Client: Which surface of the Escherichia coli YcaO-like family protein does this 77-residue minibinder cover?

Target sequence: MNDAIEGSLCEFMERQSLLLYWLQGKANTEISSEIVTGINHIDEILLALRSEGDIRIFDITLPGAPGHAVLTLYGTKNKISRIKYSTGLSYANSLKKALCKSVVELWQSYICLHNFLIGGYTDDDIIDSYQRHFMSCNKYESFTDLCENTVLLSDDVKLTLEENITSDTNLLNYLQQISDNIFVYYARERVSNSLVWYTKIVSPDFFLHMNNSGAININNKIYHTGDGIKVRESKMVPFP

Starting binder: MEKRKYRLRNKKTGEVIMTVIFEYDNGDWTVRSKDPNGKRKPTMFVLNSTLEEAKEMFLDSLFLFGLDKDDYELEEV

Modelled complex:
């Protein structure tokens, strides 16, 4: 029960962090990809990817928010590589958790696209419009556009991991300082022959969804039209 | 439209720490709560549910406020 609500909080924070980063091109600091050295399986993922291309890791946590939102980016100029761009994002109550999950998501996105392309599928075979758009972003320019338009608020590169854990009470308090209009939905969903409770957190004062086309998702309490990169206000995000 | 008013009471101390209103509309229960200082908590929507299910989901959410649901009970006013 608590895991469903915590997962919904993390998903909410991931959406907010990612869309604000996309629109403003701002990150708190860069995290060294070598920070994962010795972390089982995680360091192997980054080592394998760095042998073929470049990795950038940004802390994109909302201003003053507890916890950590970590964006991982991969790009390669290698003409024979089928995967030219991949990304991962995770929010967690510790930097280590957020970083490790973000690297796993980076790899999952890479493998998912790899398997799709080996199977001979094309963009037209994908019904989900978000996934179709992400597939169309499989080019080195997607990586360089993000990296070249990122302004770091701190020049200090993060080199150490801390396992300090931020409570969910602190996160809710942070959100309620911004908005009195936070809503929690509970709905039953049929999974096979079982009914399970689904939980979602929403607020009209934050980003409601990931659809950024037509500038329909850019006026709330954390972003105002004109505050960021104008072309991105109506451009679909290059994230899954 | 049916409204049911509750108090969240600490089983051990007897202290009331929230007022909680459950409002029924077309299969859904809306749960609104305030602390003793009048500060609102996030509004909950428990879709296609019974009152008992809505009460259970509210108690399950108490950890968001730093509270252990096992220490508390809902008392209808």
């Amino acid at each position: 029960m608590n895991d469903a609500i915590e997962g919904s909080l993390c998903e909410f924070m991931e959406r907010q962090s990612l869309l604000l980063y996309w629109l403003q091109g701002k990150a708190n600091t860069e995290i060294s990809s070598e920070i994962v050295t010795g972390i089982n399986h995680i360091d192997e993922i980054l080592l394998a990817l760095r042998s073929e291309g470049d990795i950038r890791i940004f802390d994109i946590t909302l201003p003053g928010a507890p916890g950590h939102a970590v964006l991982t980016l991969y790009g390669t100029k290698n003409k024979i590589s089928r995967i030219k761009y991949s990304t991962g994002l995770s929010y967690a109550n510790s930097l280590k958790k957020a970083l490790c999950k973000s690297v796993v998501e980076l790899w999952q996105s890479y493998i998912c696209l790899h398997n799709f392309l080996i199977g001979g599928y094309t963009d037209d075979d994908i019904i989900d419009s978000y996934q179709r758009h992400f597939m169309s972003c499989n080019k080195y320019e997607s990586f360089t556009d993000l990296c070249e338009n990122t302004v770091l608020l701190s020049d200090d590169v993060k080199l150490t991991l801390e396992e300090n854990i931020t409570s969910d009470t602190n996160l809710l308090n942070y959100l309620q300082q911004i908005s009195d209009n936070i809503f929690v939905y509970y709905a039953r969903e049929r999974v096979s022959n079982s009914l399970v409770w689904y939980t979602k957190i929403v607020s009209p004062d934050f980003f409601l969804h990931m659809n950024n086309s037509g500038a329909i998702n850019i006026n709330n309490k954390i972003y105002h039209t004109g505050d960021g990169i104008k072309v991105r206000e109506s451009k679909m995000v290059p994230f899954p | 439209m049916e409204k049911r008013k509750y108090r969240l009471r600490n089983k051990k101390t007897g202290e009331v720490i929230m007022t909680v209103i459950f409002e029924y509309d077309n299969g859904d229960w809306t749960v609104r709560s305030k602390d003793p200082n009048g500060k609102r908590k996030p509004t909950m929507f428990v879709l296609n549910s019974t009152l008992e299910e809505a009460k259970e989901m509210f108690l399950d959410s108490l950890f968001l406020f730093g509270l252990d649901k096992d220490d508390y009970e809902l008392e209808e006013v």

Consultant: It covers a strand edge and the neighbouring helices. The binder's fourth strand pairs with target Ile182 to Tyr186, while its helix lies against target Trp197, the amino terminus and the helix bearing Leu172. Every structure and outcome here is a prediction, with no measurement behind it.

Client: The first mutant changes binder proline 42 to methionine and threonine 43 to tryptophan. The loop proline nestles against target Leu172, Gln176 and Ile182; the threonine pairs with target Ile182 and Val184 and touches Phe183.

Consultant: This is expected to hurt badly. Met42 finds no steady partner, and Trp43 loses the backbone bond to target Ile182. Despite new hydrogen bonds elsewhere, this end of the strand probably loosens.

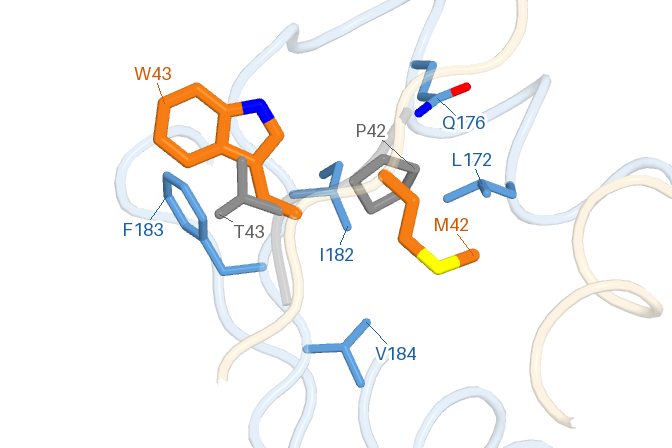
Proline 42 to methionine and threonine 43 to tryptophan, old side chains gray and new orange, with target Leu172, Gln176 and Ile182 to Val184 in blue. The close-ups each come from a single predicted structure, whose polar contacts are dashed; the text goes by what most predictions agree on, which may be fewer bonds.

Client: What about methionine 57 to valine? From the binder's helix, it touches target Met1, Tyr186 and Trp197.

Consultant: That is expected to help, and this mutant becomes the incumbent, the base for further replacements. Val57 gives up target Met1 but keeps both aromatic partners, which may suit a compact, less flexible side chain.

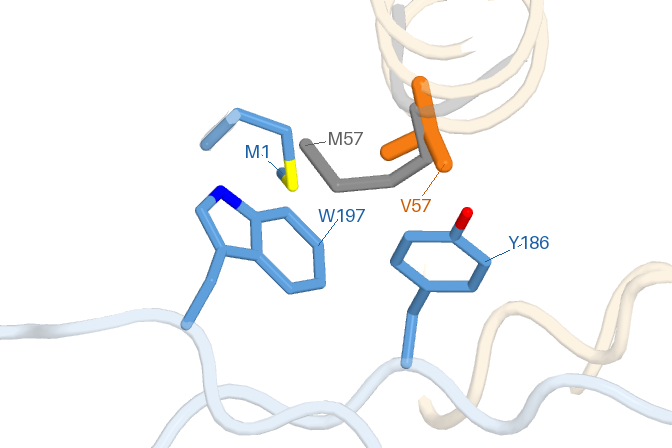
Methionine 57 to valine, with target Met1, Tyr186 and Trp197.

Client: And leucine 47 to aspartate with asparagine 48 to aspartate? Their backbones bond to target Tyr186 and Arg188 respectively, and the leucine touches Ala187.

Consultant: The pair is expected to hurt. Those contacts survive, and Asp47 even adds a hydrogen bond to target Tyr185. Partly burying a charge may cost more than that bond returns.

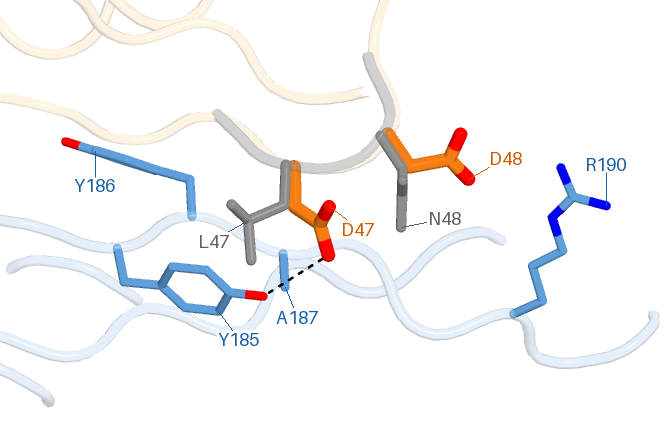
Leucine 47 and asparagine 48 to aspartate, with target Tyr185, Tyr186, Ala187 and Arg190.

Client: Take proline 42 to isoleucine, where the ring meets target Leu172, Gln176 and Ile182.

Consultant: Expect it to hurt. Ile42 trades those partners for target Val184, and binder Arg40 loses its backbone bond to target Gln176. Proline probably shapes the loop to fit.

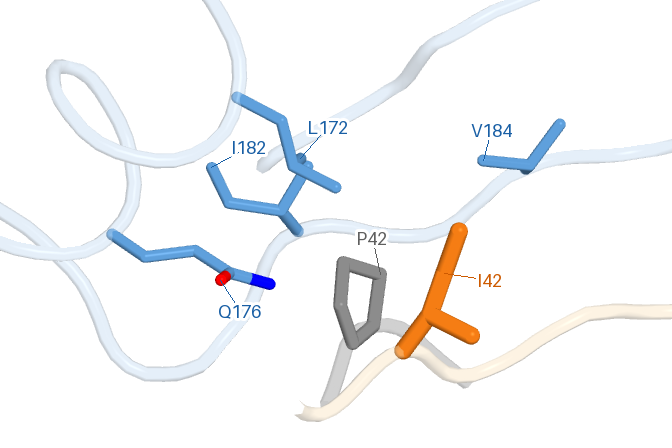
Proline 42 to isoleucine, with target Leu172, Gln176, Ile182 and Val184.

Client: What of leucine 47 to aspartate alone, beside target Tyr186 and Ala187?

Consultant: It is expected to hurt greatly. The contacts are unchanged, so I can only infer a penalty for the charge. The accompanying Asp48 apparently softens the damage in the double mutant.

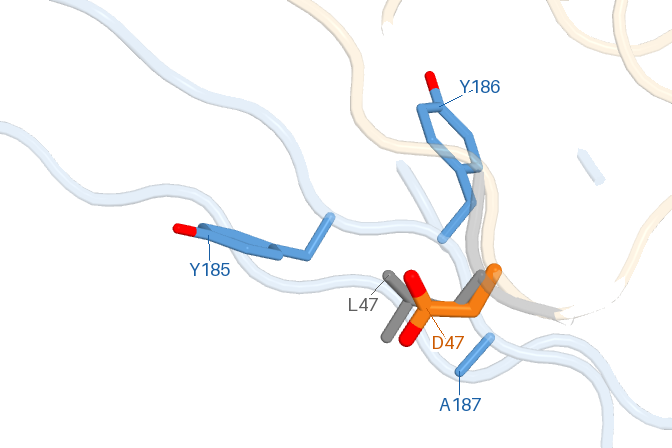
Leucine 47 to aspartate, with target Tyr185, Tyr186 and Ala187.

Client: Consider threonine 43 to phenylalanine with valine 46 to methionine. The threonine runs along target Ile182 to Val184; the valine touches target Trp197.

Consultant: These are expected to hurt severely. No reliable bound arrangement emerges. Extra bulk might obstruct strand pairing, though neither replacement can be singled out.

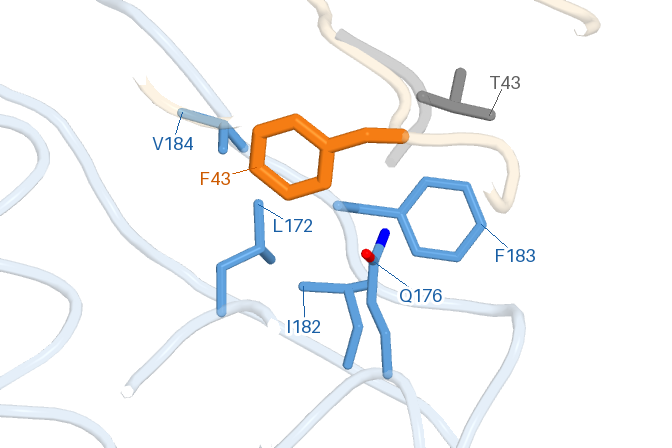
Threonine 43 to phenylalanine, with target Leu172, Gln176 and Ile182 to Val184.

Client: How about leucine 47 to phenylalanine, by target Tyr186 and Ala187, plus aspartate 60 to leucine, on the helix against target Met1?

Consultant: Together they are expected to hurt. Phe47 adds contact with target Tyr185, and Leu60 still reaches Met1, so the contacts leave this unexplained.

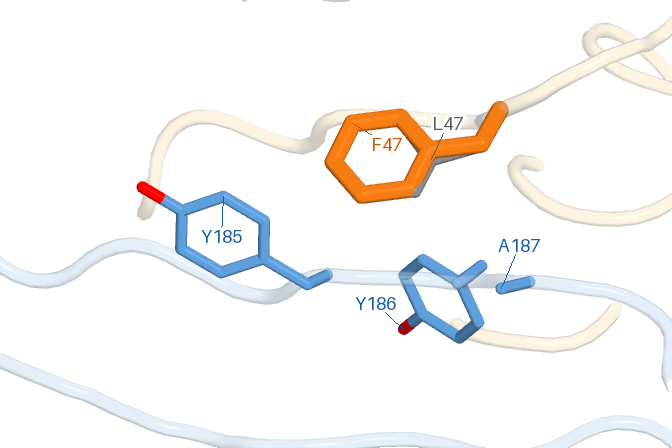
Leucine 47 to phenylalanine, with target Tyr185, Tyr186 and Ala187.

Client: And asparagine 48 to histidine with phenylalanine 63 to histidine? The asparagine's backbone bonds to target Arg188; the helix phenylalanine covers target Asn2, Ile5, Glu6 and Asp168.

Consultant: Little change is expected, so the incumbent stays. His48 only grazes target Arg188, while His63 keeps just target Asn2, adding a hydrogen bond that may offset the lost packing.

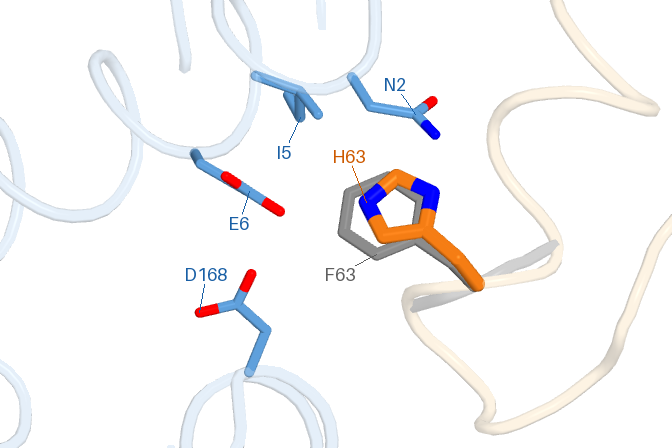
Phenylalanine 63 to histidine, with target Asn2, Ile5, Glu6 and Asp168.

Client: What does valine 46 to alanine do, where the strand leans on target Trp197?

Consultant: It is expected to hurt a great deal. Ala46 loses that contact and merely brushes target Tyr186. Binder Leu47 now rests against that tyrosine, but alanine probably leaves a gap.

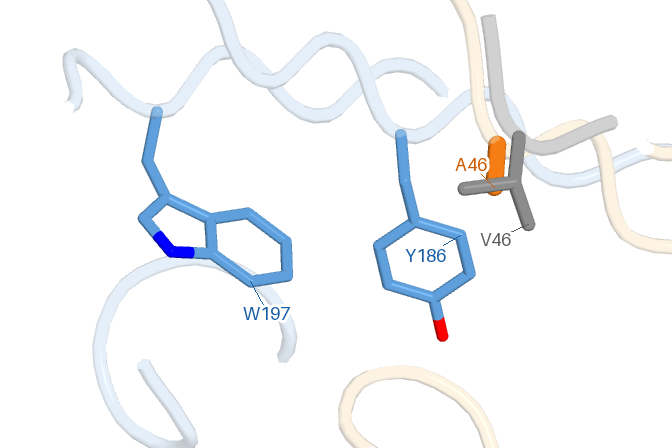
Valine 46 to alanine, with target Tyr186 and Trp197.

Client: Take phenylalanine 45 to methionine with phenylalanine 63 to valine. The first lies over target Phe183 and Tyr185, the second over target Asn2, Ile5, Glu6 and Asp168.

Consultant: The predicted effect is about neutral, and neither is kept. Met45 retains its backbone pairing and target Tyr185; Val63 touches only target Asn2. Both binder rings appear dispensable.

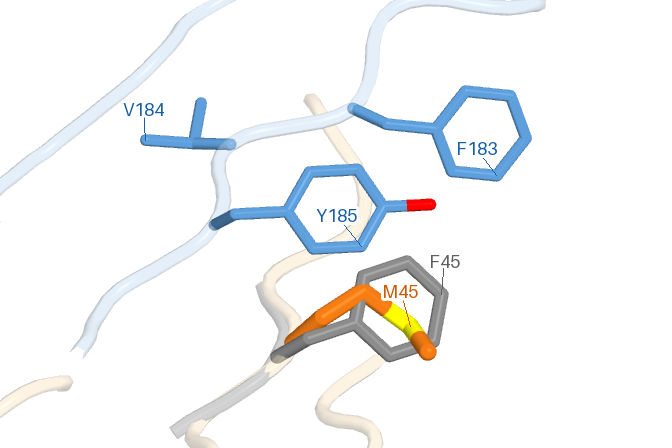
Phenylalanine 45 to methionine, with target Phe183, Val184 and Tyr185.

Client: And phenylalanine 65 to methionine, where the binder's helix meets target Leu172?

Consultant: That is expected neither to help nor to hurt, leaving the incumbent in place. Met65 just skims target Thr169, suggesting that the original contact contributes little.

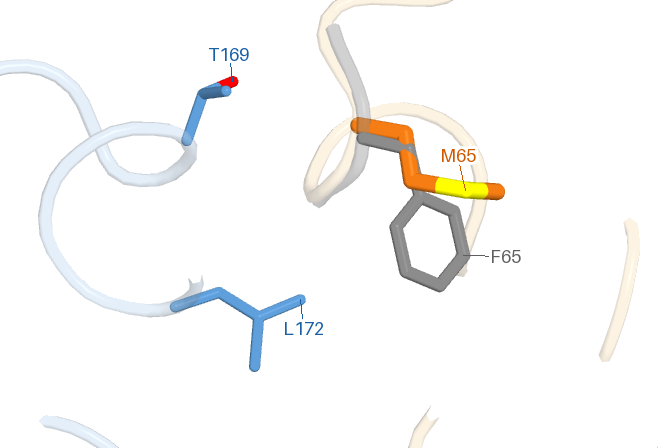
Phenylalanine 65 to methionine, with target Thr169 and Leu172.

Client: What about phenylalanine 63 to tyrosine with leucine 64 to aspartate? Both touch target Ile5; the leucine also meets Leu172 and bonds through its backbone to Thr169.

Consultant: Expect this mutant to hurt badly. The binder docks differently, with Tyr63 against target Leu208, His209 and Ile216, and Asp64 salt-bridged to target Lys200. Since position 63 tolerates other replacements, I suspect the charge facing a hydrophobic patch, though it is not isolated here.

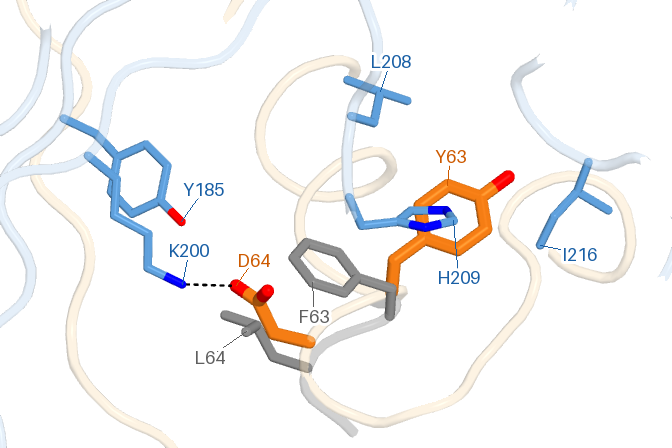
Phenylalanine 63 to tyrosine and leucine 64 to aspartate, the old binder overlaid on the new pose, with target Tyr185, Lys200, Leu208, His209 and Ile216.

Client: Consider arginine 40 to histidine with glutamate 53 to lysine. The loop arginine's backbone bonds to target Gln176; the helix glutamate forms a salt bridge with target Arg188.

Consultant: The combination is expected to hurt severely. The binder has no dependable placement, possibly because lysine turns an attraction to target Arg188 into repulsion.

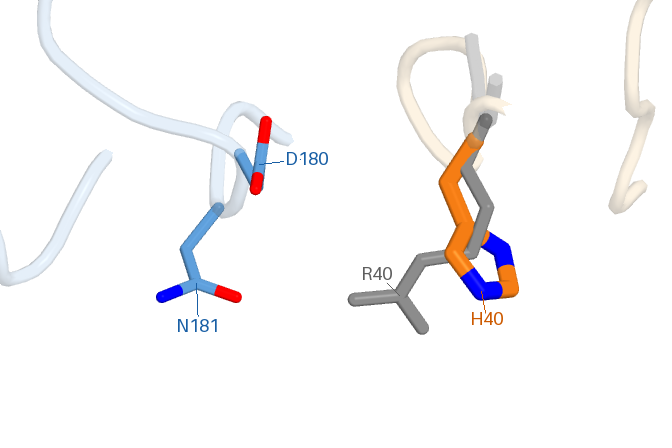
Arginine 40 to histidine, with target Asp180 and Asn181.

Client: And leucine 47 to glutamate with glycine 66 to leucine? The leucine adjoins target Tyr186 and Ala187; the loop glycine's backbone bonds to target Thr169.

Consultant: These are expected to hurt greatly. Glu47 keeps the old contacts, but Leu66 has no lasting partner. The acid, the loss of glycine's backbone freedom, or both could be responsible.

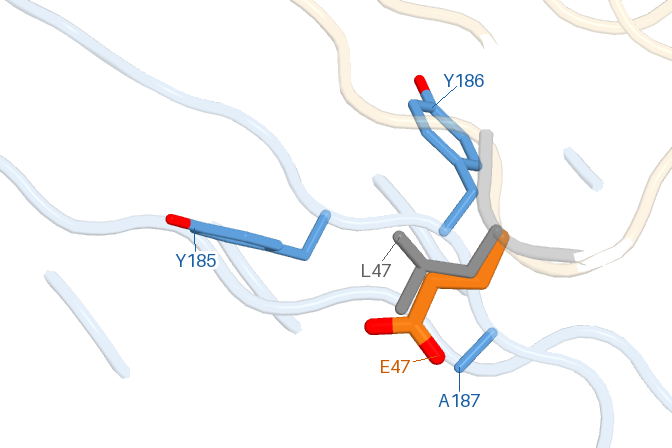
Leucine 47 to glutamate, with target Tyr185, Tyr186 and Ala187.

Client: How about arginine 40 to histidine with glutamate 53 to aspartate, at those contacts with target Gln176 and Arg188?

Consultant: No real difference is expected, and the incumbent stands. His40 hardly reaches target Gln176, but Asp53 keeps the salt bridge and touches target Trp197. Both His40 mutants are otherwise identical, which points to the charge at 53 as the deciding feature.

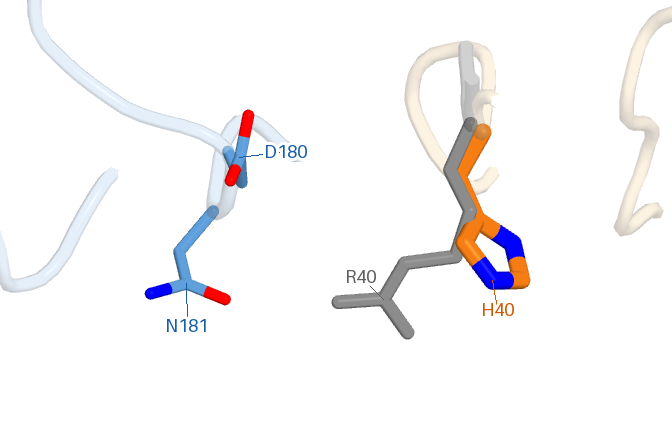
Arginine 40 to histidine, with target Asp180 and Asn181.

Client: What about arginine 40 to lysine, by target Gln176, with phenylalanine 45 to valine, over target Phe183 and Tyr185?

Consultant: This is expected to help, making it the new incumbent. Lys40 keeps the backbone bond. Val45 loses target Phe183 but still touches Tyr185 and pairs with Val184 and Tyr186. Valine's preference for strands may steady that pairing, though the credit cannot be divided.

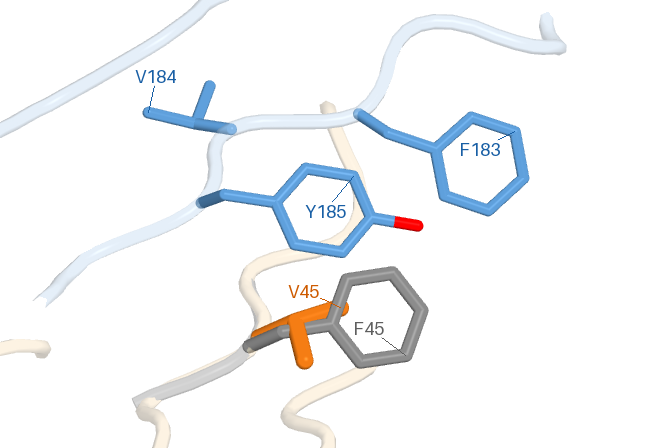
Phenylalanine 45 to valine, with target Phe183, Val184 and Tyr185.

Client: Which design comes out best overall?

Consultant: The one carrying Lys40, Val45 and Val57, predicted to be far better than the start, with a confidently modelled interface: MEKRKYRLRNKKTGEVIMTVIFEYDNGDWTVRSKDPNGKKKPTMVVLNSTLEEAKEVFLDSLFLFGLDKDDYELEEV

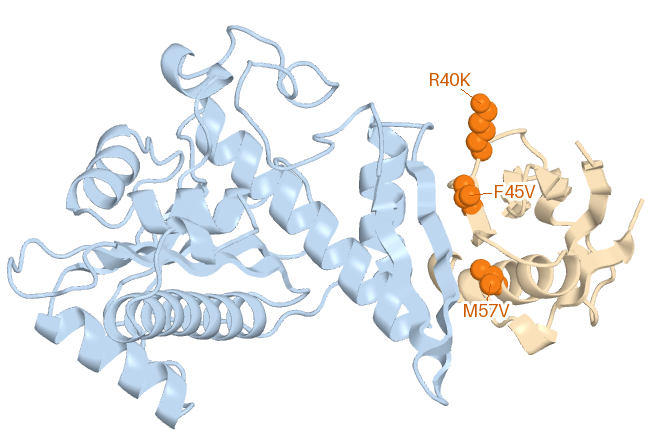
The final complex, target pale blue and binder pale orange, with binder Lys40, Val45 and Val57 as orange spheres.

Client: So what does this target want from a binder?

Consultant: The predictions favor backbone pairing with target Ile182, Val184 and Tyr186 through binder positions 43, 45 and 47. They prefer proline leading in at 42, then modest branched side chains: threonine at 43, valine at 45 and 46, and leucine at 47. Val46 makes no clear contact in the final model, but shrinking it earlier is costly.

On the binder's helix, they favor an acid at 53 for target Arg188, a compact hydrophobic residue at 57 for target Tyr186 and Trp197, and probably leucine at 64 for target Ile5. Binder positions 40, 48, 63 and 65 look more forgiving.

They argue against losing the binder's Pro42, trimming Val46 or placing an acid at 47. On the evidence of paired replacements, they also disfavor a positive charge at 53 and, less certainly, large aromatics at 43, an acid at 64 and bulk at 66.